Designing an antibody against a Gemella FeS cluster biogenesis protein

The target is an FeS cluster biogenesis domain-containing protein from Gemella, or possibly one domain of it. The binding site spans several strands, along with neighbouring helices and loops.

Target sequence: MANTDNQLILITDVAVGKFQEMLFDADKRDSYLKISIALEGTQMHYAIDIKDELEDGDKVLNFGDLKVLVNEEDELLLKGLEIDYVQDEYGSEFTLHNPNMIEIYDDEDGGCCGNGCCCG

Starting antibody Fv: VH: EVQLVESGGGLVQPKGSLKLSCAASGFDSLFSSVNWVRQAPGKGLEWVARINPPISDYATYYADSVKDRFTISRDDSQSMLYLQMNNLKTEDTAMYYCVRETLLFSPLGFIIYVFYWGQGTLVTVSA VL: DIQMTQSTSSLSASLGDRVTISCRASQDIGNYLNWYQQKPDGTVKVLIYYANNLHSGVPSRFSGSGSGTDYSLTISNLEQEDIATYFCQQINIFRLTFGGGTKLEIK

Backbone model:
Amino acid sequence: MANTDNQLILITDVAVGKFQEMLFDADKRDSYLKISIALEGTQMHYAIDIKDELEDGDKVLNFGDLKVLVNEEDELLLKGLEIDYVQDEYGSEFTLHNPNMIEIYDDEDGGCCGNGCCCG
Amino acid sequence: EVQLVESGGGLVQPKGSLKLSCAASGFDSLFSSVNWVRQAPGKGLEWVARINPPISDYATYYADSVKDRFTISRDDSQSMLYLQMNNLKTEDTAMYYCVRETLLFSPLGFIIYVFYWGQGTLVTVSA
Amino acid sequence: DIQMTQSTSSLSASLGDRVTISCRASQDIGNYLNWYQQKPDGTVKVLIYYANNLHSGVPSRFSGSGSGTDYSLTISNLEQEDIATYFCQQINIFRLTFGGGTKLEIK
């Protein structure tokens, strides 16, 4: 069940659980999961990091016991981000998708793994 | 900034053993697979081994040429990657690179894998 | 296993030239292909990821193209620092497979 109240981003219950498992297994259960914007050349991407402390402008979003950081500078670009954890015949992986951002990208390359179908 | 520093290379005799290390900084290895790749003198690049992150149960994979002789491992608490090399052969002589991936997530919903390389450490197996 | 073939093992060109380096996969790899530059000192850097995306800090004279089984790296307006060996690499499985490399020399 996705968080529905006043949240900038949507993280499914399955994805929350997998993040918590990962943090617990790494002895990082009190750490924050930071979601940010990364630029590679002219392309915008999302990045996920683990942080022990807040930086200036960071906001804390709570998904149960999972603490997620988003910086105010990234807030507009992160709005509408949907995070899930899926398993298919090639393996399991996190998927990040933002319907608000699809209209910005030119569909020149055919997008073969538009839903995170590649292994990881 | 991602930095990878390999160490532990050197001269060793056939059937000997050597343990390579790779120290990482500026990189969150909890989400990424890590590889060893080698290049014999005058040859191309050859993938050696891979270890997956915790979410994939640290699954390991090996090239046929090194299976049962090499063991890849990682210590995420210290940001270290290792390659234990046993029963070394002259054919194992190569520059060994630590290769880590960075995951970037497209707004269109797919994952992009960008690999970062260390500078390498030389292993020479000679009688 | 997926085989990656770079049919040209070495290439000689003049400064300012446009050069295209080819890479063929034995099966469809869905654009999960990177291009690397290996300098003579052994240093390896990413140039192109996901077939046609330029890595940060890489000059715009580099570009990638292709799909399915056939991919290309194009270097326009060759400069002296482009002397290197260029490798393609697939990542469509948990195993990395490299092309044999194309050594570029400036005459």
């Amino acid at each position: 069940m996705a968080n529905t109240d006043n949240q900038l981003i949507l993280i499914t219950d399955v994805a929350v659980g997998k993040f918590q498992e990962m943090l617990f297994d790494a002895d990082k259960r009190d750490s924050y999961l930071k979601i940010s914007i990364a630029l590679e050349g002219t392309q915008m991407h999302y990045a996920i990091d683990i942080k022990d402390e807040l930086e200036d402008g960071d906001k804390v979003l709570n998904f149960g016991d999972l603490k997620v950081l988003v910086n105010e500078e990234d807030e507009l670009l992160l709005k509408g981000l949907e995070i899930d954890y899926v398993q298919d015949e090639y393996g399991s992986e996190f998927t990040l998708h933002n319907p608000n951002m699809i209209e910005i990208y030119d569909d020149e390359d055919g997008g073969c793994c538009g839903n995170g179908c590649c292994c990881g | 900034e991602v930095q990878l520093v390999e160490s532990g290379g050197g001269l060793v005799q056939p059937k000997g053993s050597l343990k390579l290390s790779c120290a990482a900084s500026g990189f969150d290895s909890l989400f990424s697979s890590v590889n060893w790749v080698r290049q014999a003198p005058g040859k191309g690049l050859e993938w050696v081994a891979r270890i997956n992150p915790p979410i994939s149960d640290y699954a390991t994979y090996y090239a046929d040429s090194v299976k049962d002789r090499f063991t890849i491992s990682r210590d995420d608490s210290q940001s270290m990657l290792y390659l234990q090399m046993n029963n070394l052969k002259t054919e194992d002589t190569a520059m060994y690179y630590c290769v880590r991936e960075t995951l970037l997530f497209s707004p269109l919903g797919f994952i992009i894998y960008v690999f970062y390389w260390g500078q390498g450490t030389l292993v020479t197996v000679s009688a | 296993d997926i085989q990656m073939t770079q049919s040209t093992s070495s290439l000689s060109a003049s400064l300012g030239d446009r050069v295209t380096i080819s890479c063929r996969a034995s099966q469809d790899i869905g654009n999960y292909l990177n291009w690397y530059q290996q300098k003579p000192d052994g240093t390896v850097k990413v140039l192109i990821y996901y077939a046609n995306n330029l890595h940060s800090g890489v000059p715009s004279r580099f570009s990638g193209s292709g799909s399915g089984t056939d991919y290309s790296l194009t270097i326009s307006n060759l400069e002296q620092e482009d002397i290197a060996t260029y490798f393609c690499q697939q990542i469509n499985i948990f195993r990395l497979t490299f092309g044999g490399g194309t050594k570029l020399e400036i005459k």

Numbering runs sequentially along each chain, rather than following an antibody scheme. All structures and outcomes here are computed predictions, not measurements. Each step makes substitutions in the best design so far, called the reference, and is compared with it.

Step 1. Problem: Does heavy-chain G109T+Y113Q undermine what the reference already does well? Solution: Yes, predicted binding weakens. Heavy-chain G109 only grazes target L96 and H97, and heavy-chain Y113 has no stable contact. The variant cannot be placed reliably on the target. The contacts do not explain this, though the CDR-H3 loop may need glycine's flexibility.

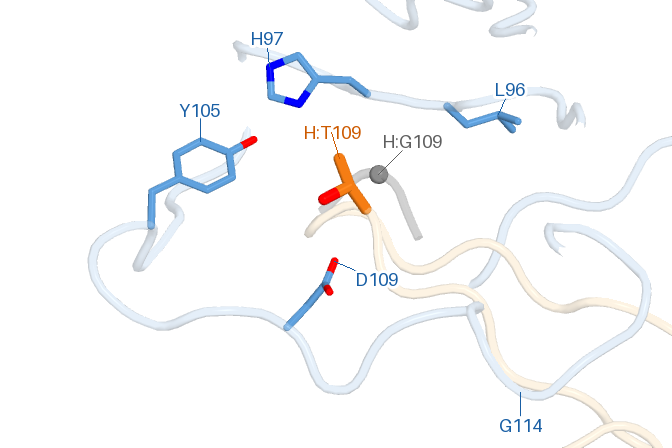
Heavy-chain G109T near target L96 and H97, with the old side chain gray, the new one orange and target residues blue. The close-ups each come from a single predicted structure, whose polar contacts are dashed; the text counts only contacts that most of the models share.

Step 2. Problem: After heavy-chain P107S+L108M+Y116W, does the antibody attach better? Solution: No, it is predicted to attach less well. Heavy-chain P107 and L108 cover a largely hydrophobic patch of target M44, Y46, M101, I102 and Y105, while heavy-chain Y116 brushes target E40. The variant's position is uncertain. Losing proline's rigid, nonpolar ring is one plausible cause.

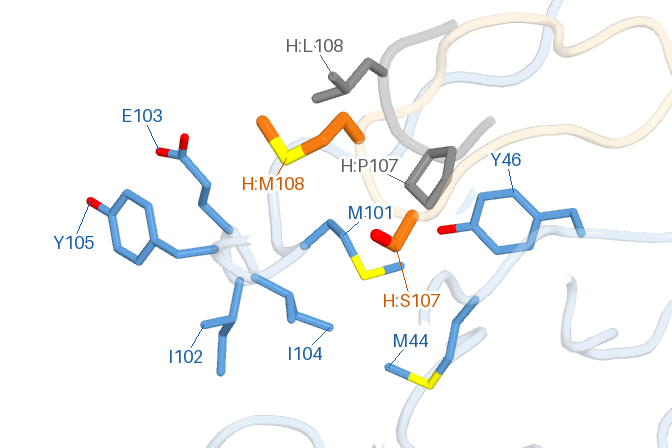
Heavy-chain P107S+L108M beside target M44, Y46, M101, I102 and Y105.

Step 3. Problem: Which binds more tightly, the reference or heavy-chain L30H+L104D with light-chain Y50L? Solution: The reference is predicted to. Heavy-chain L30 rests on target I50, heavy-chain L104 lies against target E40 and H45, and light-chain Y50 skims target D109. No dependable pose emerges for the variant, whose new aspartate could be repelled by target E40.

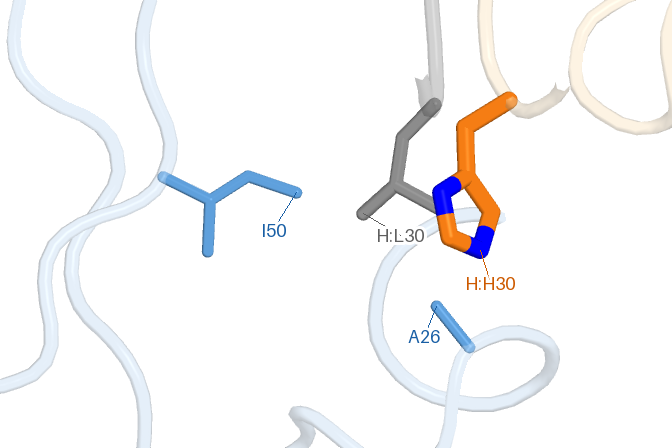
Heavy-chain L30H near target A26 and I50.

Step 4. Problem: How does heavy-chain F31L with light-chain Y32V look for binding? Solution: Promising: predicted binding improves, and this becomes the reference. Heavy-chain L31 keeps target M22, I48 and I50 but no longer reaches F19. The light-chain valine gives up tyrosine's contact with target C113. As the pose shifts, target H45 gains packing from heavy-chain I112 and loses a hydrogen bond to light-chain Y49. Smaller side chains may let the antibody settle more comfortably.

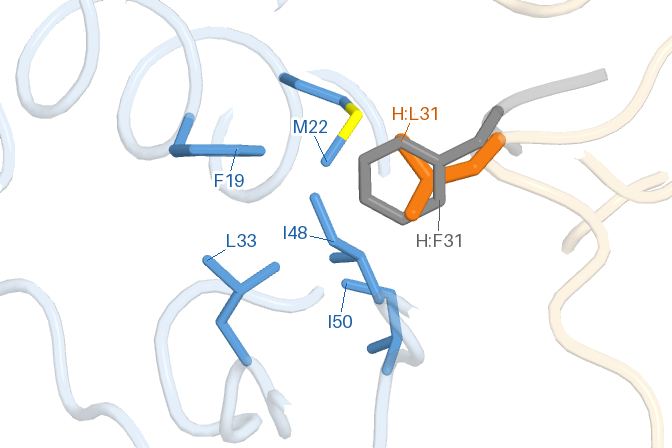
Heavy-chain F31L among target F19, M22, I48 and I50.

Step 5. Problem: Does heavy-chain L30G+L104M help or hurt? Solution: It hurts predicted binding badly. Heavy-chain L30 now meets target A26, K28 and I50, and heavy-chain L104 still lies on target E40 and H45. The variant has no convincing pose. Glycine leaves no side chain for packing, a likely cost, though the methionine may contribute too.

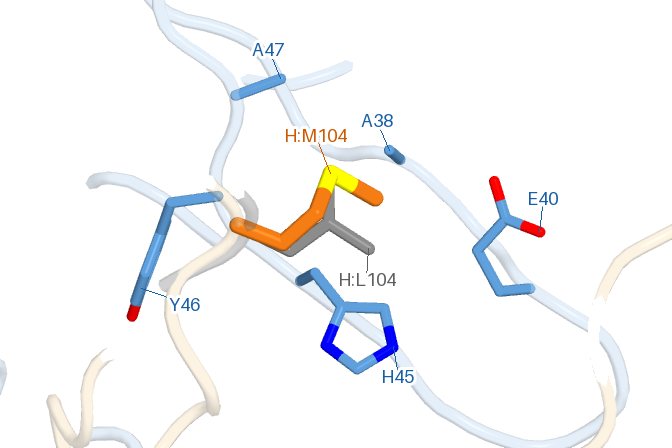
Heavy-chain L104M near target E40, H45 and A47.

Step 6. Problem: Does heavy-chain L30F+L31W undermine the reference's hold? Solution: Yes, predicted binding falls sharply. Together, the two leucines contact target M22, A26, K28, I48 and I50. With aromatic replacements, the complex cannot be modelled confidently. The rings are still hydrophobic, but may be too bulky for this space between helix and strand.

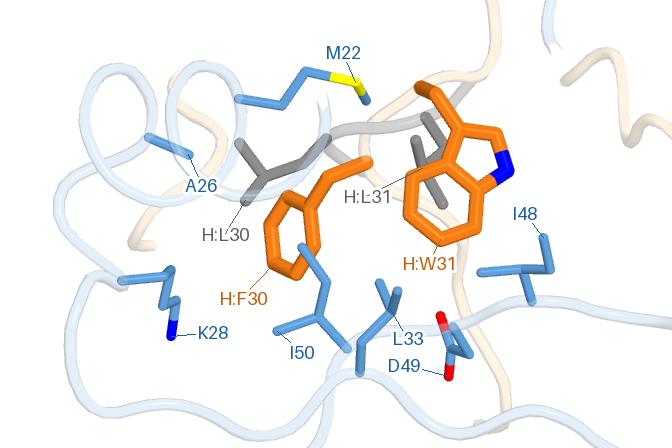
Heavy-chain L30F+L31W beside target M22, A26, I48 and I50.

Step 7. Problem: Does the antibody attach better after heavy-chain P54I+I55A? Solution: Yes, it is predicted to, and both substitutions are kept. Heavy-chain I54 reaches target M22 and D25, where proline made no lasting contact. Heavy-chain position 55 trades target K18 for M22, keeps F94 and gains a backbone hydrogen bond to Y85. The pose shifts, and heavy-chain S56 hydrogen-bonds to the target S92 backbone. Moving the bulk by one position may bring CDR-H2 closer.

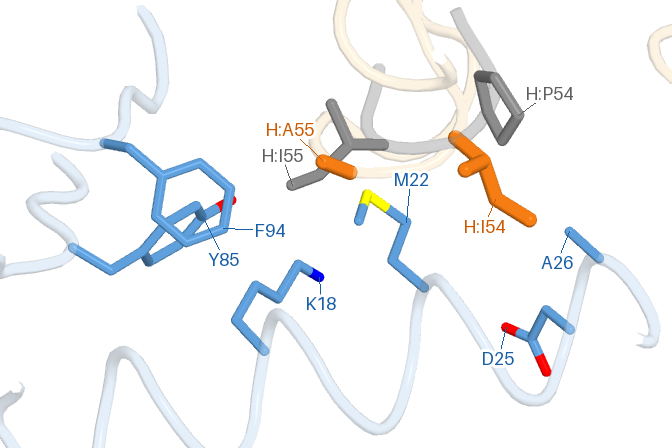
Heavy-chain P54I+I55A near target K18, M22, D25, Y85 and F94.

Step 8. Problem: Compare heavy-chain L31F+I111P plus light-chain N52S with the reference: which binds more tightly? Solution: The reference, by a wide predicted margin. Heavy-chain L31 sits against target M22, I48 and F94, heavy-chain I111 grazes target E93 and F94, and light-chain N52 has no consistent contact. The variant's placement is unresolved. Restoring phenylalanine may crowd the site, or proline may distort CDR-H3.

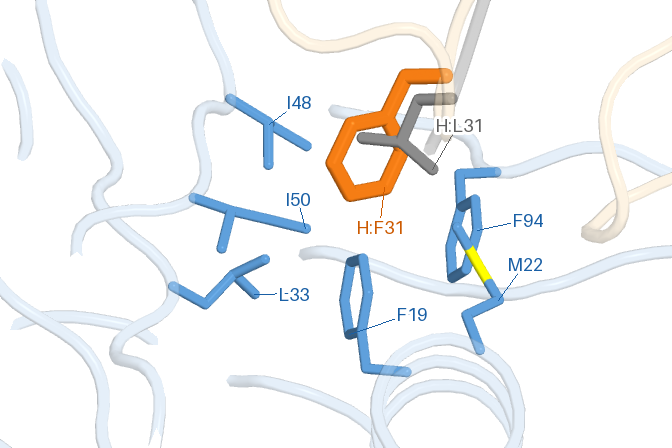
Heavy-chain L31F among target M22, I48 and F94.

Step 9. Problem: How does heavy-chain F105W+L108F with light-chain I93S look? Solution: Promising: modelled binding improves, giving a new reference. Heavy-chain W105 keeps the backbone hydrogen bond with target Y46 and the packing against Y46, I48 and L96. It adds contact with target T95 and a hydrogen bond to the F94 backbone. Heavy-chain F108 retains target I102 and Y105, while light-chain position 93 loses target Y90. Tryptophan's ring NH, a donor that phenylalanine lacks, may contribute, though its effect is not isolated.

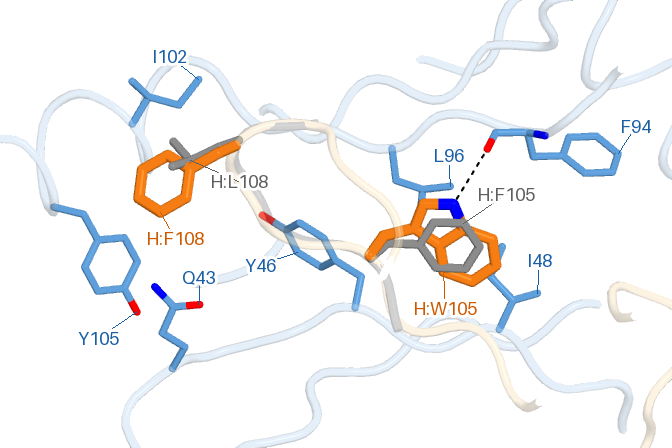
Heavy-chain F105W+L108F beside target Y46, I48, F94, L96 and I102.

Step 10. Problem: Does heavy-chain A55G+P107E hurt or help? Solution: It hurts predicted binding. Heavy-chain G55 keeps the bond to target Y85 but loses alanine's packing on F94. Heavy-chain E107 only skims target M44, Y46 and M101, where proline nestled, and the backbone hydrogen bond with target N98 disappears. A charged side chain probably suits this nonpolar patch poorly.

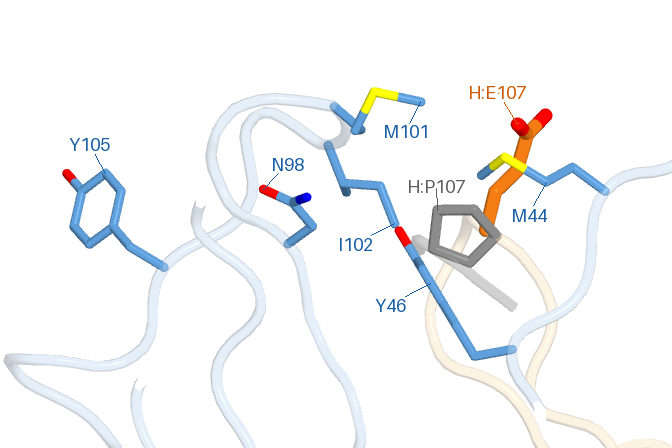
Heavy-chain P107E near target M44, Y46, N98 and M101.

Step 11. Problem: Does heavy-chain S106D with light-chain Y49L undermine the reference? Solution: No, it builds on it in the prediction, and both substitutions carry forward. Like the serine, heavy-chain D106 just brushes target H45, Y46 and L96. Light-chain L49 keeps target E40 but loses H45, and heavy-chain I111 loses its packing on target E93. Light-chain H55 regains the hydrogen bond to target E40 seen at the start. That may help, but the contacts offer no clear explanation.

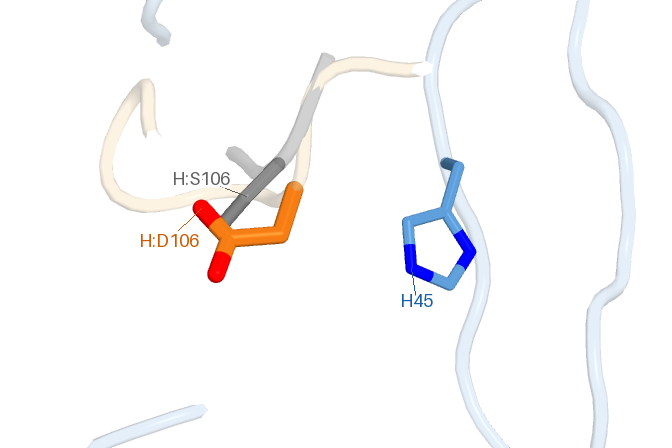
Heavy-chain S106D beside target H45.

Step 12. Problem: With heavy-chain D28T+L104Y, does the antibody attach better than before? Solution: No, it is expected to attach less well. Heavy-chain T28 loses aspartate's salt bridge with target K28 and only grazes I50. Heavy-chain Y104 keeps target H45 and A47 but swaps E40 for A38. In CDR-H2, packing on target F94 and the bond to S92 also go. The missing charge pair is a plausible part of the cost.

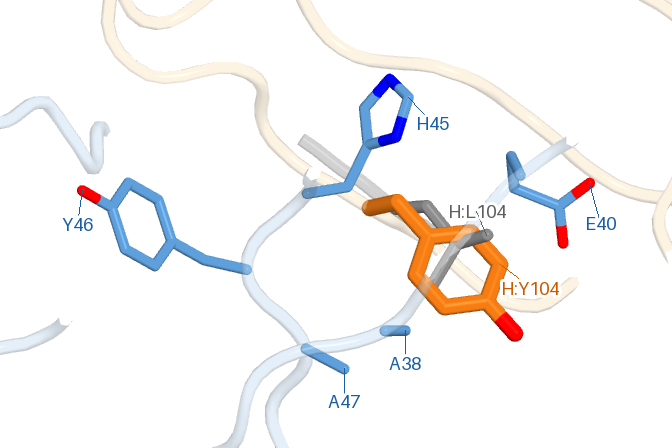
Heavy-chain L104Y near target A38, E40, H45 and A47.

Step 13. Problem: Which binds more tightly, heavy-chain L30Y+S56M or the reference? Solution: The reference does, as modelled. Heavy-chain Y30 keeps target A26 and I50 but leaves M22 and L23 for K28, which loses its salt bridge with heavy-chain D28. Heavy-chain M56 touches target S92 without serine's hydrogen bond. A new bond from light-chain S56 to the target L39 backbone apparently does not compensate.

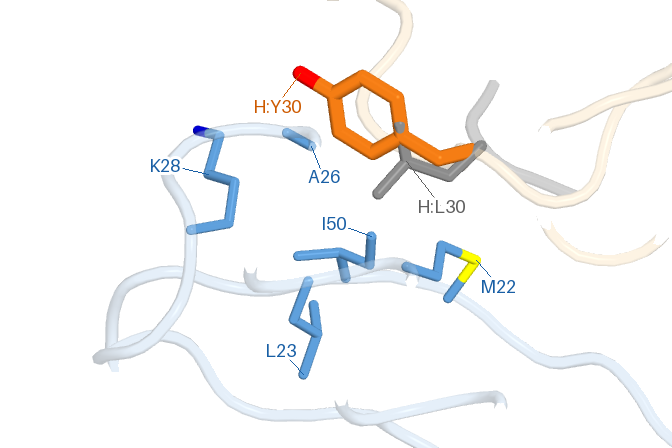
Heavy-chain L30Y among target M22, L23, A26, K28 and I50.

Step 14. Problem: Does heavy-chain L104Y+F108G help or hurt? Solution: It hurts predicted binding greatly. Heavy-chain Y104 again trades target E40 for A38. Heavy-chain G108 loses the ring's packing on target I102 and merely brushes H97, and the pose shifts. The larger drop than in step 12 suggests that this packing matters, although neither step tests the tyrosine alone.

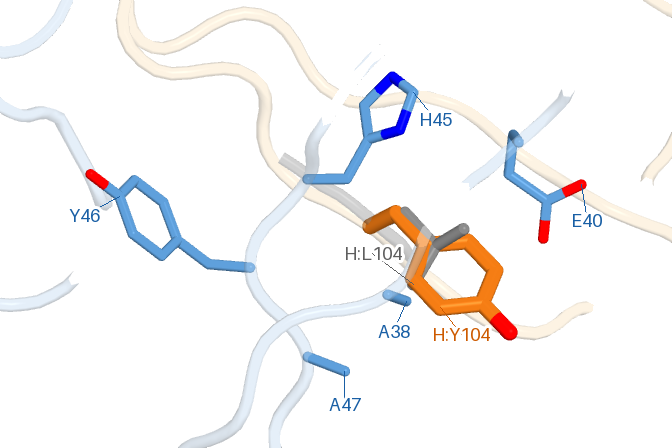
Heavy-chain L104Y beside target A38, E40, H45 and A47.

The best design is the one from step 11, with a confidently modelled interface and far better predicted binding than the start. It carries heavy-chain F31L+P54I+I55A+F105W+S106D+L108F and light-chain Y32V+Y49L+I93S.

Final sequence: VH: EVQLVESGGGLVQPKGSLKLSCAASGFDSLLSSVNWVRQAPGKGLEWVARINPIASDYATYYADSVKDRFTISRDDSQSMLYLQMNNLKTEDTAMYYCVRETLLWDPFGFIIYVFYWGQGTLVTVSA VL: DIQMTQSTSSLSASLGDRVTISCRASQDIGNVLNWYQQKPDGTVKVLILYANNLHSGVPSRFSGSGSGTDYSLTISNLEQEDIATYFCQQINSFRLTFGGGTKLEIK

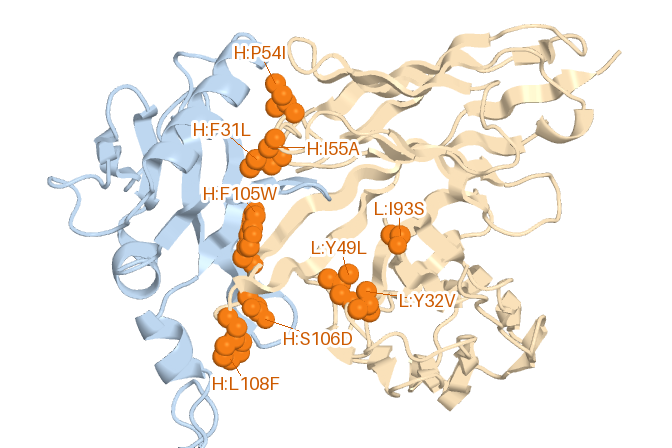
The final complex, with the target pale blue, the antibody pale orange and side chains that differ from the start as orange spheres.

What does this target want? Since the substitutions come in groups, each preference is an inference. In heavy-chain CDR-H1, the predictions favor leucines at 30 and 31 against the surface formed by target M22, I48 and I50, with an aspartate at 28 to pair with target K28. In CDR-H2, they favor hydrophobic I54, small A55 and hydrogen-bonding S56, facing target M22, F94 and S92 respectively.

In CDR-H3, they favor leucine at 104 beside target H45, tryptophan at 105 bonded to the target Y46 and F94 backbones, proline at 107 on target M101, and a large hydrophobic residue at 108 on target I102. Light-chain L49, H55 and S56 hold target E40 through packing and hydrogen bonds.

On the heavy chain, the predictions argue against aromatic rings at 30, 31 and 104, polar replacements at 107, and glycine at 30, 55 or 108, where a side chain provides packing.